# Fitting an antibody to an anti-sigma factor antagonist

A protein surface that mixes nonpolar and charged side chains poses a double problem for an antibody. Its leucines and valines offer area to bury, but the lysines and arginines among them must either stay in water or find polar partners. The largely helical site considered here, on an anti-sigma factor antagonist from Microvirga, is such a surface.

Target sequence: MKIALEALDGDAAVLRLDGRLDAAAAPKVQKSLEEALAQGRAHIAVDLDQVSFIDSTGLGTLVSGLKASRRAEGNLRLVAPGAQVRKLLRLTTLDRVFTVSETLEGA

Starting antibody Fv: VH: EVQLVESGAEVKKPGSSVKVSCKASGYTEDIYIIHWVRQAPGQGLEWMGGILPVLDTPYYAQKFQGRVTITADESTSTAYMELSSLRSEDTAVYYCARASFFRPYAFDVWGQGTTVTVSS VL: QSALTQPASVSGSLGQSVTISCTGTSSDIVDIELVSWYQQHPGKAPNLMIYETKRASGVSNRFSGSKSGNTASLTISGLQAEDEADYYCSSLAGSGIVVFGGGTKLTVL

All structures and outcomes are computed rather than measured, with each effect drawn from a comparison of predicted interfaces. Residues are numbered sequentially along each chain, without an antibody numbering scheme. Each design is made from, and compared with, the best design so far, called the template.

## Heavy-chain Y59I

Heavy-chain Tyr59, in CDR-H2, hydrogen-bonds to target Thr93 and lies against both that residue and Arg96. In mutant Y59I, predicted binding is greatly diminished.

The variant cannot be placed reliably on the target, so its contacts are unknown. Isoleucine is shorter and branched, and probably cannot replace the broad face of the ring. The template is unchanged.

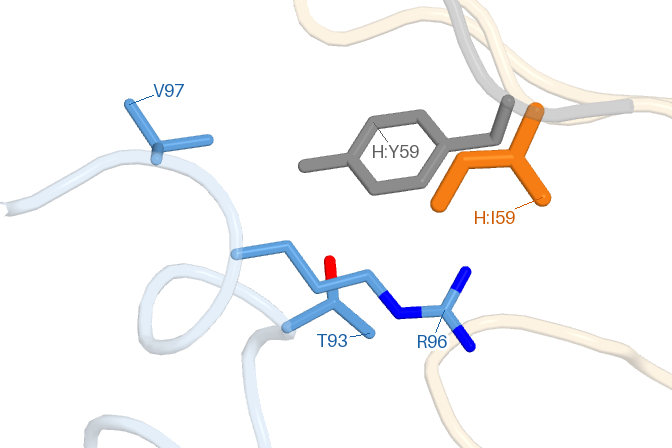
Heavy-chain Y59I, with the old side chain in gray, the new one in orange, and target Thr93, Arg96 and Val97 in blue. The close-ups each come from a single predicted structure, whose polar contacts are dashed; the text follows the consensus of the predictions, so the two can differ.

## Heavy-chain V54D

Heavy-chain Val54, also in CDR-H2, rests against target Lys67. Modelled with the target, the V54D variant appears a much weaker binder.

No dependable arrangement emerges, and valine stays. Although aspartate could in principle pair with the lysine, heavy-chain Glu74 in the framework already does so. Position 54 may serve instead to cover the lysine's hydrocarbon stem.

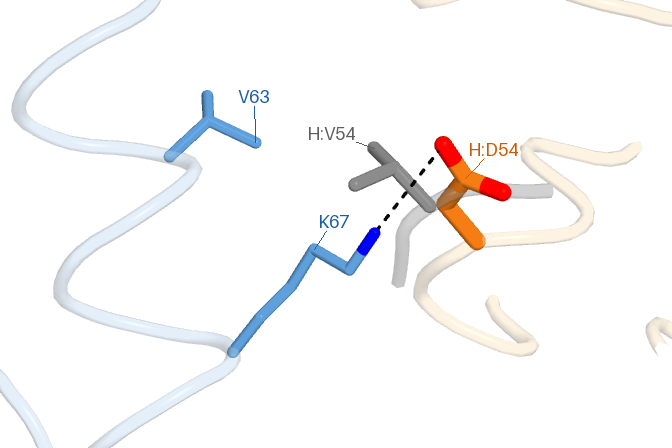
Heavy-chain V54D beside target Val63 and Lys67.

## Heavy-chain L55E/F102S

Heavy-chain Leu55 in CDR-H2 nestles among target Val63, Leu66 and Lys67, with a backbone hydrogen bond to Arg70. Heavy-chain Phe102 in CDR-H3 covers target Ser56 and Leu59. In short, the prediction for L55E/F102S is far worse binding.

The modelled complex is uncertain, and the pair is dropped. Both substitutions exchange nonpolar bulk for a polar group that is costly to bury, so either could be responsible.

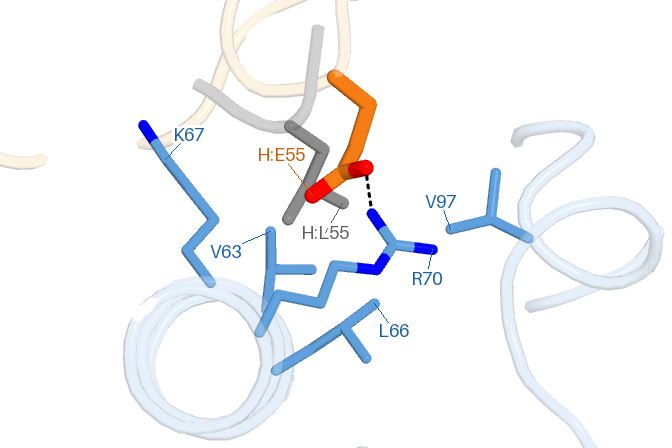
Heavy-chain L55E among target Val63, Leu66, Lys67, Arg70 and Val97.

## Heavy-chain V54Q/light-chain G96D

Glutamine replaces heavy-chain Val54 at target Lys67, and aspartate replaces light-chain Gly96, a CDR-L3 residue that grazes target Thr93. In this mutant, computed binding is diminished.

With no trustworthy structure, the cause stays open. Glutamine makes a nonpolar contact more polar, while aspartate adds charge and restricts a flexible backbone. Neither is kept.

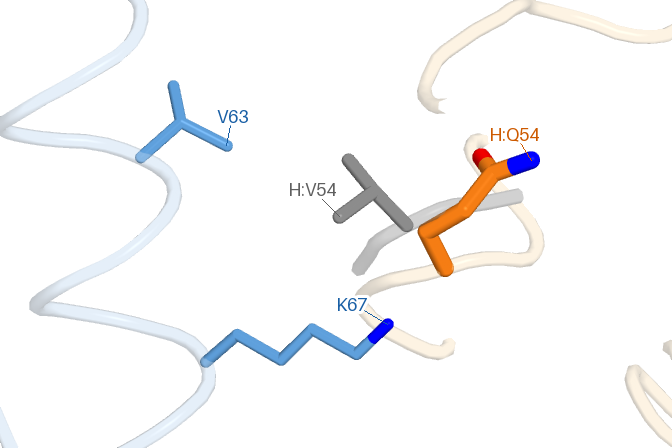
Heavy-chain V54Q near target Val63 and Lys67.

## Heavy-chain T57P

Heavy-chain Thr57 in CDR-H2 leans on target Val97. The modelled T57P variant seems a far weaker binder.

Its position on the target is unresolved. Proline removes a backbone NH and constrains the chain, which could distort the loop carrying heavy-chain Leu55 and Tyr59. The template stands.

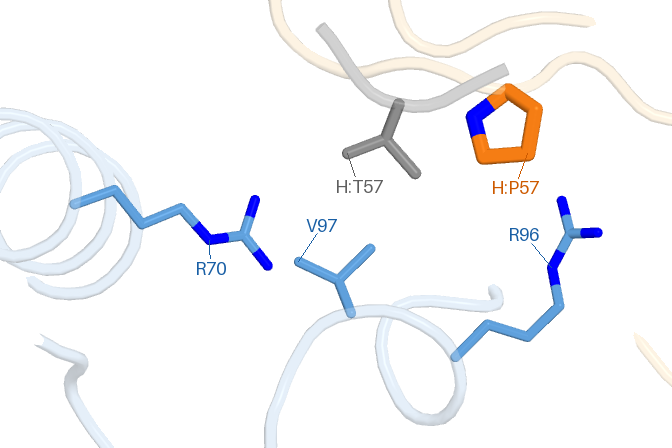
Heavy-chain T57P with target Arg70, Arg96 and Val97.

## Heavy-chain Y59S/light-chain S95Y

Heavy-chain Tyr59 meets target Thr93 and Arg96. Light-chain Ser95, in CDR-L3, touches the same arginine and shares a backbone hydrogen bond with it. The forecast for Y59S/S95Y is much worse binding.

No reliable contacts can be read, and both substitutions are discarded. Losing the ring at position 59 may be explanation enough, as with isoleucine, so the effect of the new light-chain tyrosine is unknown.

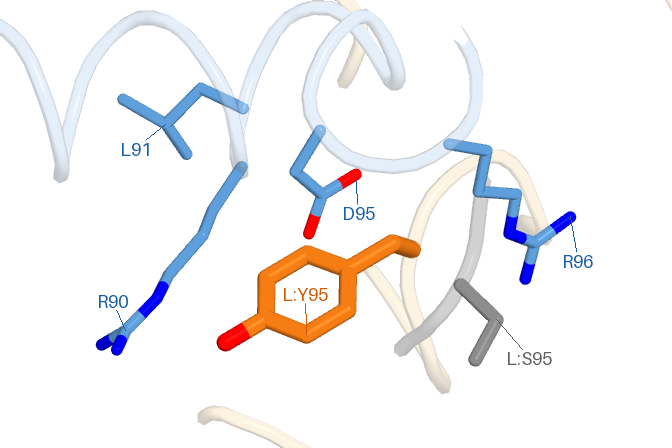
Light-chain S95Y with target Arg90, Leu91, Asp95 and Arg96.

## Heavy-chain I31L/L55P

Heavy-chain Ile31 in CDR-H1 sits over target Gly60 and Val63, while heavy-chain Leu55 engages target Val63, Leu66, Lys67 and Arg70. Mutant I31L/L55P has reduced predicted binding.

The complex is poorly defined, and the template is retained. Proline is the more drastic change, shortening the side chain's reach and constraining a hydrogen-bonded backbone, but the altered branching at position 31 may also contribute.

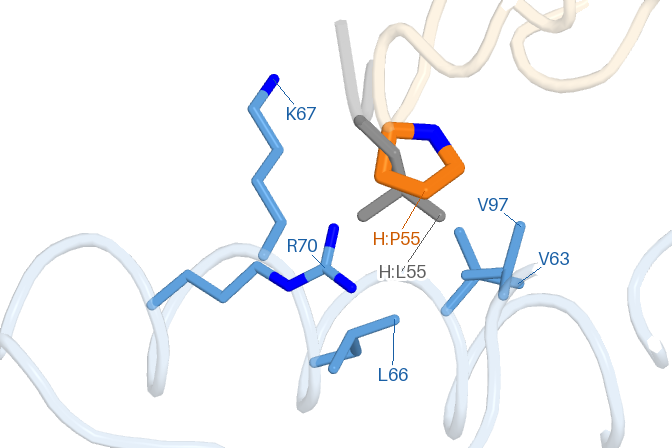
Heavy-chain L55P among target Val63, Leu66, Lys67, Arg70 and Val97.

## Heavy-chain V54E/Y59R

This design puts charges in place of heavy-chain Val54, which touches target Lys67, and heavy-chain Tyr59, which touches target Thr93 and Arg96. As modelled, the variant looks a much weaker binder.

It finds no convincing placement and is set aside. Arginine might be repelled by target Arg96, and glutamate, like aspartate and glutamine before it, may be too polar for position 54.

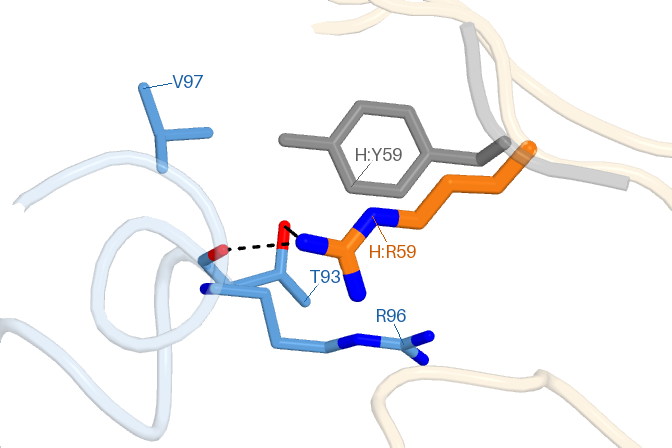
Heavy-chain Y59R facing target Thr93, Arg96 and Val97.

## Light-chain G96N

Light-chain Gly96, in only glancing contact with target Thr93, now changes alone. In brief, G96N is expected to bind worse.

The new contacts cannot be established. Asparagine may be too large for the space, or the loop may favor a shape more accessible to glycine, which remains in the template.

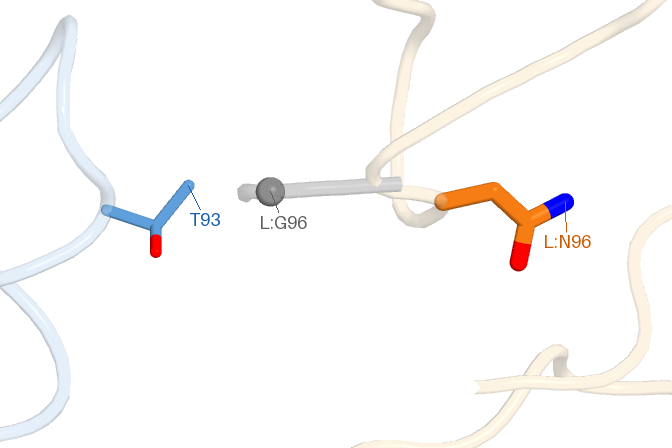
Light-chain G96N, superimposed on the template's pose, near target Thr93.

## Light-chain E33D

Light-chain Glu33 in CDR-L1 has no consistent contact with the target. In mutant E33D, predicted binding is essentially preserved.

Aspartate makes no lasting contact either. Shortening an unengaged side chain while keeping its charge plausibly changes little, and the template keeps glutamate.

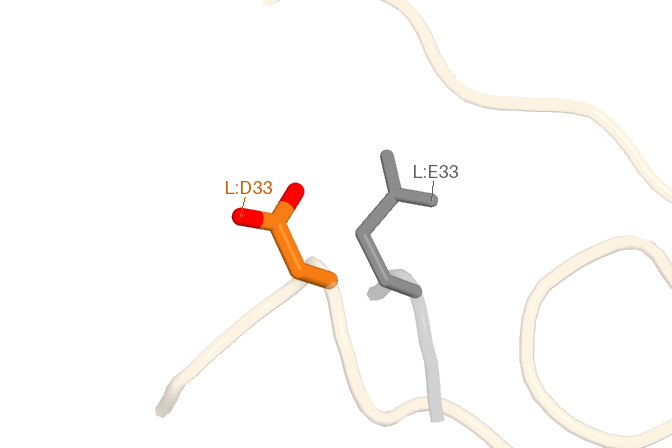
Light-chain E33D, with no target residue close enough to draw.

## Heavy-chain L52F

Heavy-chain Leu52 in CDR-H2 just brushes target Leu94. Modelled in the complex, L52F seems no different as a binder.

The ring reaches target Thr93, Leu94 and Val97, and heavy-chain Leu55 also gains contact with that valine. However, heavy-chain Tyr59 loses its hydrogen bond to target Thr93, and heavy-chain Phe102 leaves target Leu59. Gains and losses apparently cancel, so leucine stays.

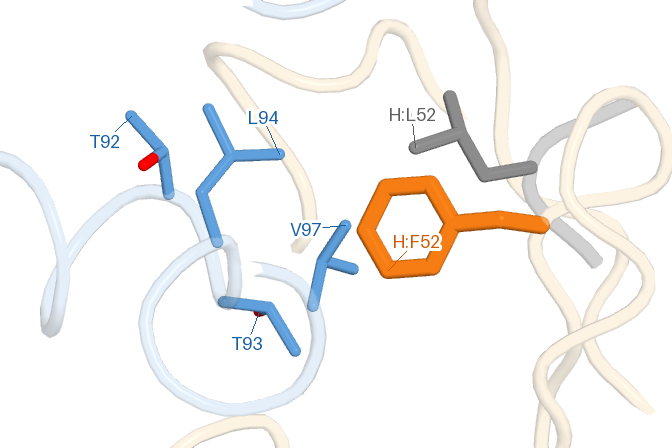
Heavy-chain L52F with target Thr92, Thr93, Leu94 and Val97.

## Light-chain D31Y

Light-chain Asp31 in CDR-L1 has no regular partner on the target. The prediction for D31Y is far better binding.

Tyrosine hydrogen-bonds to target Arg90 and lies against Leu91. It probably suits this spot because its ring covers a nonpolar side chain while its hydroxyl can meet a polar neighbor. Elsewhere, heavy-chain Phe101 gains contact with target Gly60, heavy-chain Phe102 with target Asp55, and light-chain Leu92 with target Leu91. This design becomes the template.

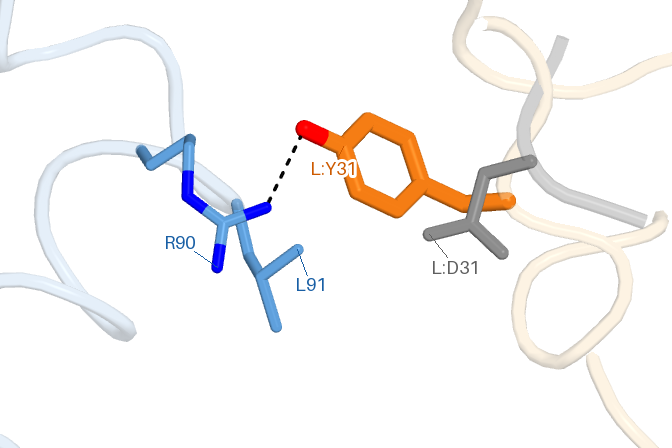
Light-chain D31Y beside target Arg90 and Leu91.

## Light-chain V98I

Light-chain Val98 in CDR-L3 makes no persistent contact with the target. In mutant V98I, computed binding is enhanced.

Isoleucine does not engage the target either, so the contacts do not explain the gain. An indirect effect on loop packing is possible. V98I joins D31Y in the template.

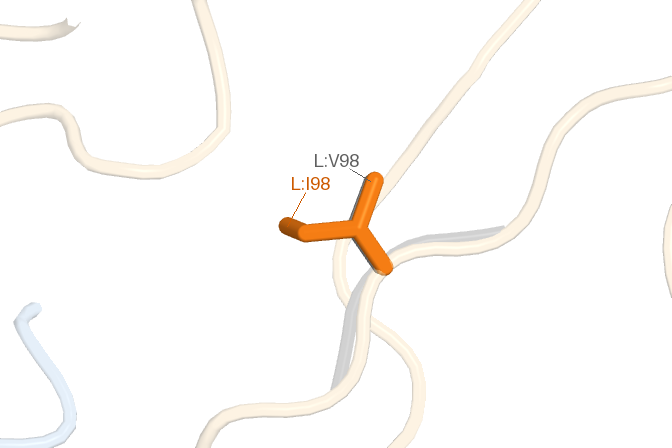
Light-chain V98I, with no target residue near enough to show.

## Heavy-chain F102I/light-chain S95A

In this template, heavy-chain Phe102 spans target Asp55, Ser56, Leu59 and Leu88. Light-chain Ser95 hydrogen-bonds to target Asp95 and meets Arg96 through both packing and a backbone hydrogen bond. The modelled F102I/S95A variant appears a weaker binder.

Isoleucine retains only target Ser56, alanine keeps only the backbone bond, and heavy-chain Phe101 loses target Val63. Both smaller side chains give up contacts, so either may account for the decline. Neither is adopted.

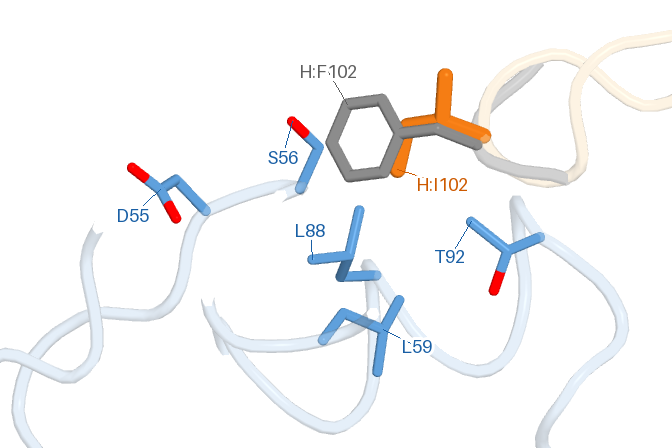
Heavy-chain F102I with target Asp55, Ser56, Leu59, Leu88 and Thr92.

## Heavy-chain T57D/Y105V

Heavy-chain Thr57 now only skims target Arg70 and Val97, and heavy-chain Tyr105 in CDR-H3 lightly touches target Leu91. In short, T57D/Y105V is predicted to bind better.

The new aspartate forms a salt bridge with target Arg96 and rests on Val97, while the new valine has no stable contact. Heavy-chain Leu55 also reaches target Val97, light-chain Glu33 forms a salt bridge with target Lys87, and light-chain Leu34 settles against target Leu91.

Aspartate plausibly supplies a complementary charge without the backbone constraint of proline, though removing the bulky tyrosine could also let the loops adjust. Their effects cannot be separated, and both enter the template.

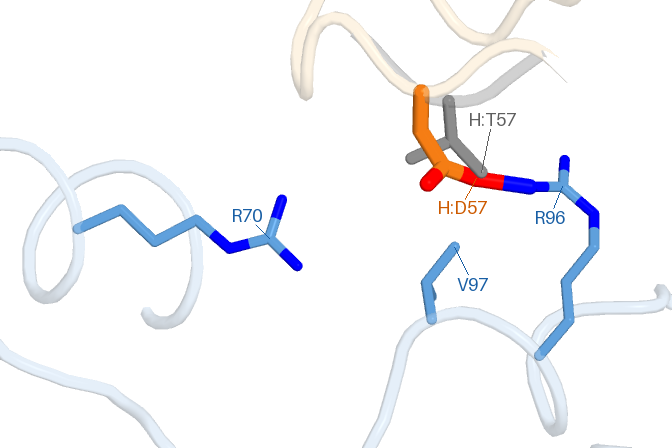
Heavy-chain T57D with target Arg70, Arg96 and Val97.

## Heavy-chain Y59F/light-chain G96S

Heavy-chain Tyr59 now lies against target Arg96 without its original hydrogen bond, and light-chain Gly96 grazes target Arg90 and Thr93. In mutant Y59F/G96S, predicted binding is about the same.

Phenylalanine keeps the contact with target Arg96, suggesting that the ring matters more than the hydroxyl. Serine touches target Thr93 and hydrogen-bonds to Arg96, perhaps fitting where the larger asparagine and aspartate do not. The two substitutions could also offset each other. The template is unchanged.

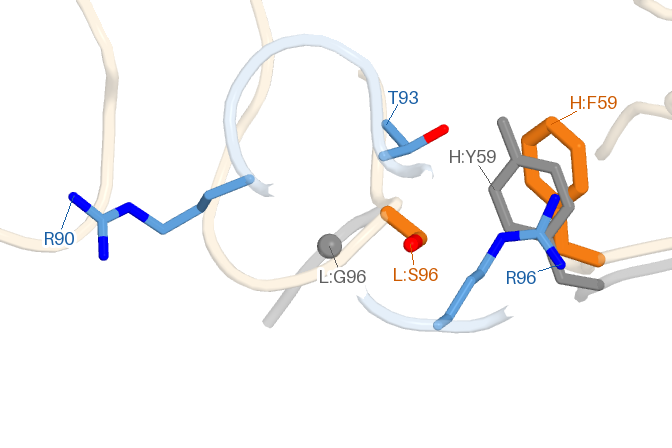
Light-chain G96S and heavy-chain Y59F with target Arg90, Thr93 and Arg96.

## Heavy-chain L55D/light-chain E33R

Heavy-chain Leu55 contacts target Val63, Leu66, Lys67 and Val97 and keeps its backbone bond to Arg70. Light-chain Glu33 pairs with target Lys87. Modelled with the target, L55D/E33R seems a far weaker binder.

No credible complex results, and the pair is rejected. Aspartate would bring charge into a largely nonpolar patch, and arginine would turn an attraction into a repulsion. Either could be costly.

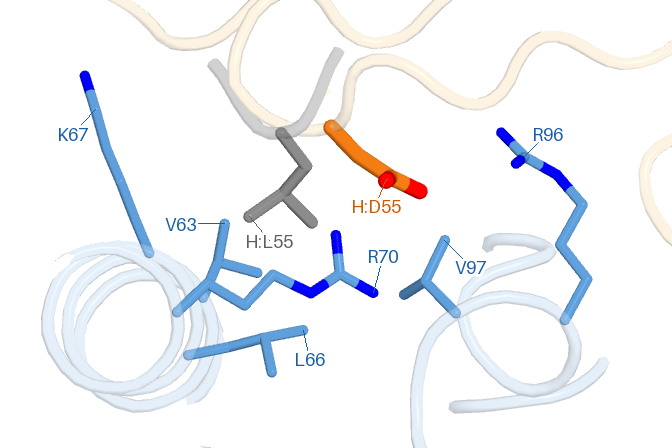
Heavy-chain L55D, superimposed on the template's pose, among target Val63, Leu66, Lys67, Arg70, Arg96 and Val97.

## Heavy-chain T57D/Y105V with light-chain D31Y/V98I

The best design overall carries these four substitutions. Its interface is modelled with confidence, and it is predicted to bind far better than the starting antibody.

Final sequence: VH: EVQLVESGAEVKKPGSSVKVSCKASGYTEDIYIIHWVRQAPGQGLEWMGGILPVLDDPYYAQKFQGRVTITADESTSTAYMELSSLRSEDTAVYYCARASFFRPVAFDVWGQGTTVTVSS VL: QSALTQPASVSGSLGQSVTISCTGTSSDIVYIELVSWYQQHPGKAPNLMIYETKRASGVSNRFSGSKSGNTASLTISGLQAEDEADYYCSSLAGSGIIVFGGGTKLTVL

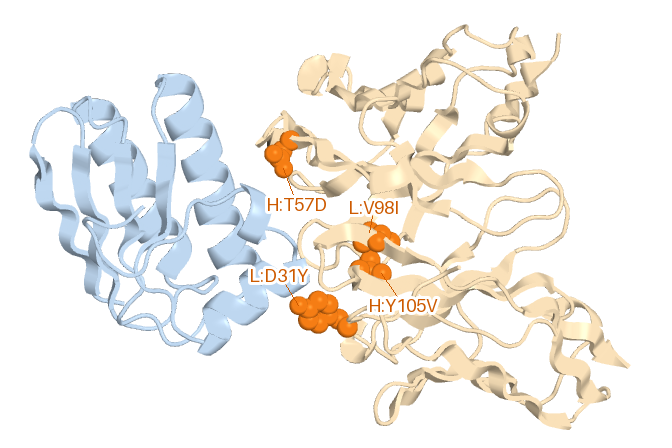
The whole final complex, with the target in pale blue, the antibody in pale orange, and side chains that differ from the start as orange spheres.

## What this target wants from a binder

The predictions favor a nonpolar center supplied by the heavy chain. Its Ile31, Val54 and Leu55 cover the target helix from Gly60 to Lys67, while its Phe101 and Phe102 spread over target Leu59 and the surrounding surface. Heavy-chain position 59 appears to need an aromatic ring against target Arg96, with the hydroxyl dispensable.

Around that center, they favor partners for the target's basic residues. The clearest case is light-chain Tyr31, which engages target Arg90 and joins light-chain Leu34 and Leu92 around target Leu91. Heavy-chain Asp57, heavy-chain Glu74 and light-chain Glu33 pair with target Arg96, Lys67 and Lys87, respectively, although no design isolates the worth of these salt bridges. Isoleucine is preferred to valine at light-chain position 98 despite making no consistent contact.

The predictions disfavor polar or charged replacements at heavy-chain position 54, proline at 57, loss of the ring at 59, and asparagine at light-chain position 96. Designs that replace heavy-chain Leu55 with an acid or proline, or shrink heavy-chain Phe102, also fare worse, though always alongside a second substitution. On this basic surface, an acidic side chain seems useful where it can reach a partner without displacing nonpolar packing.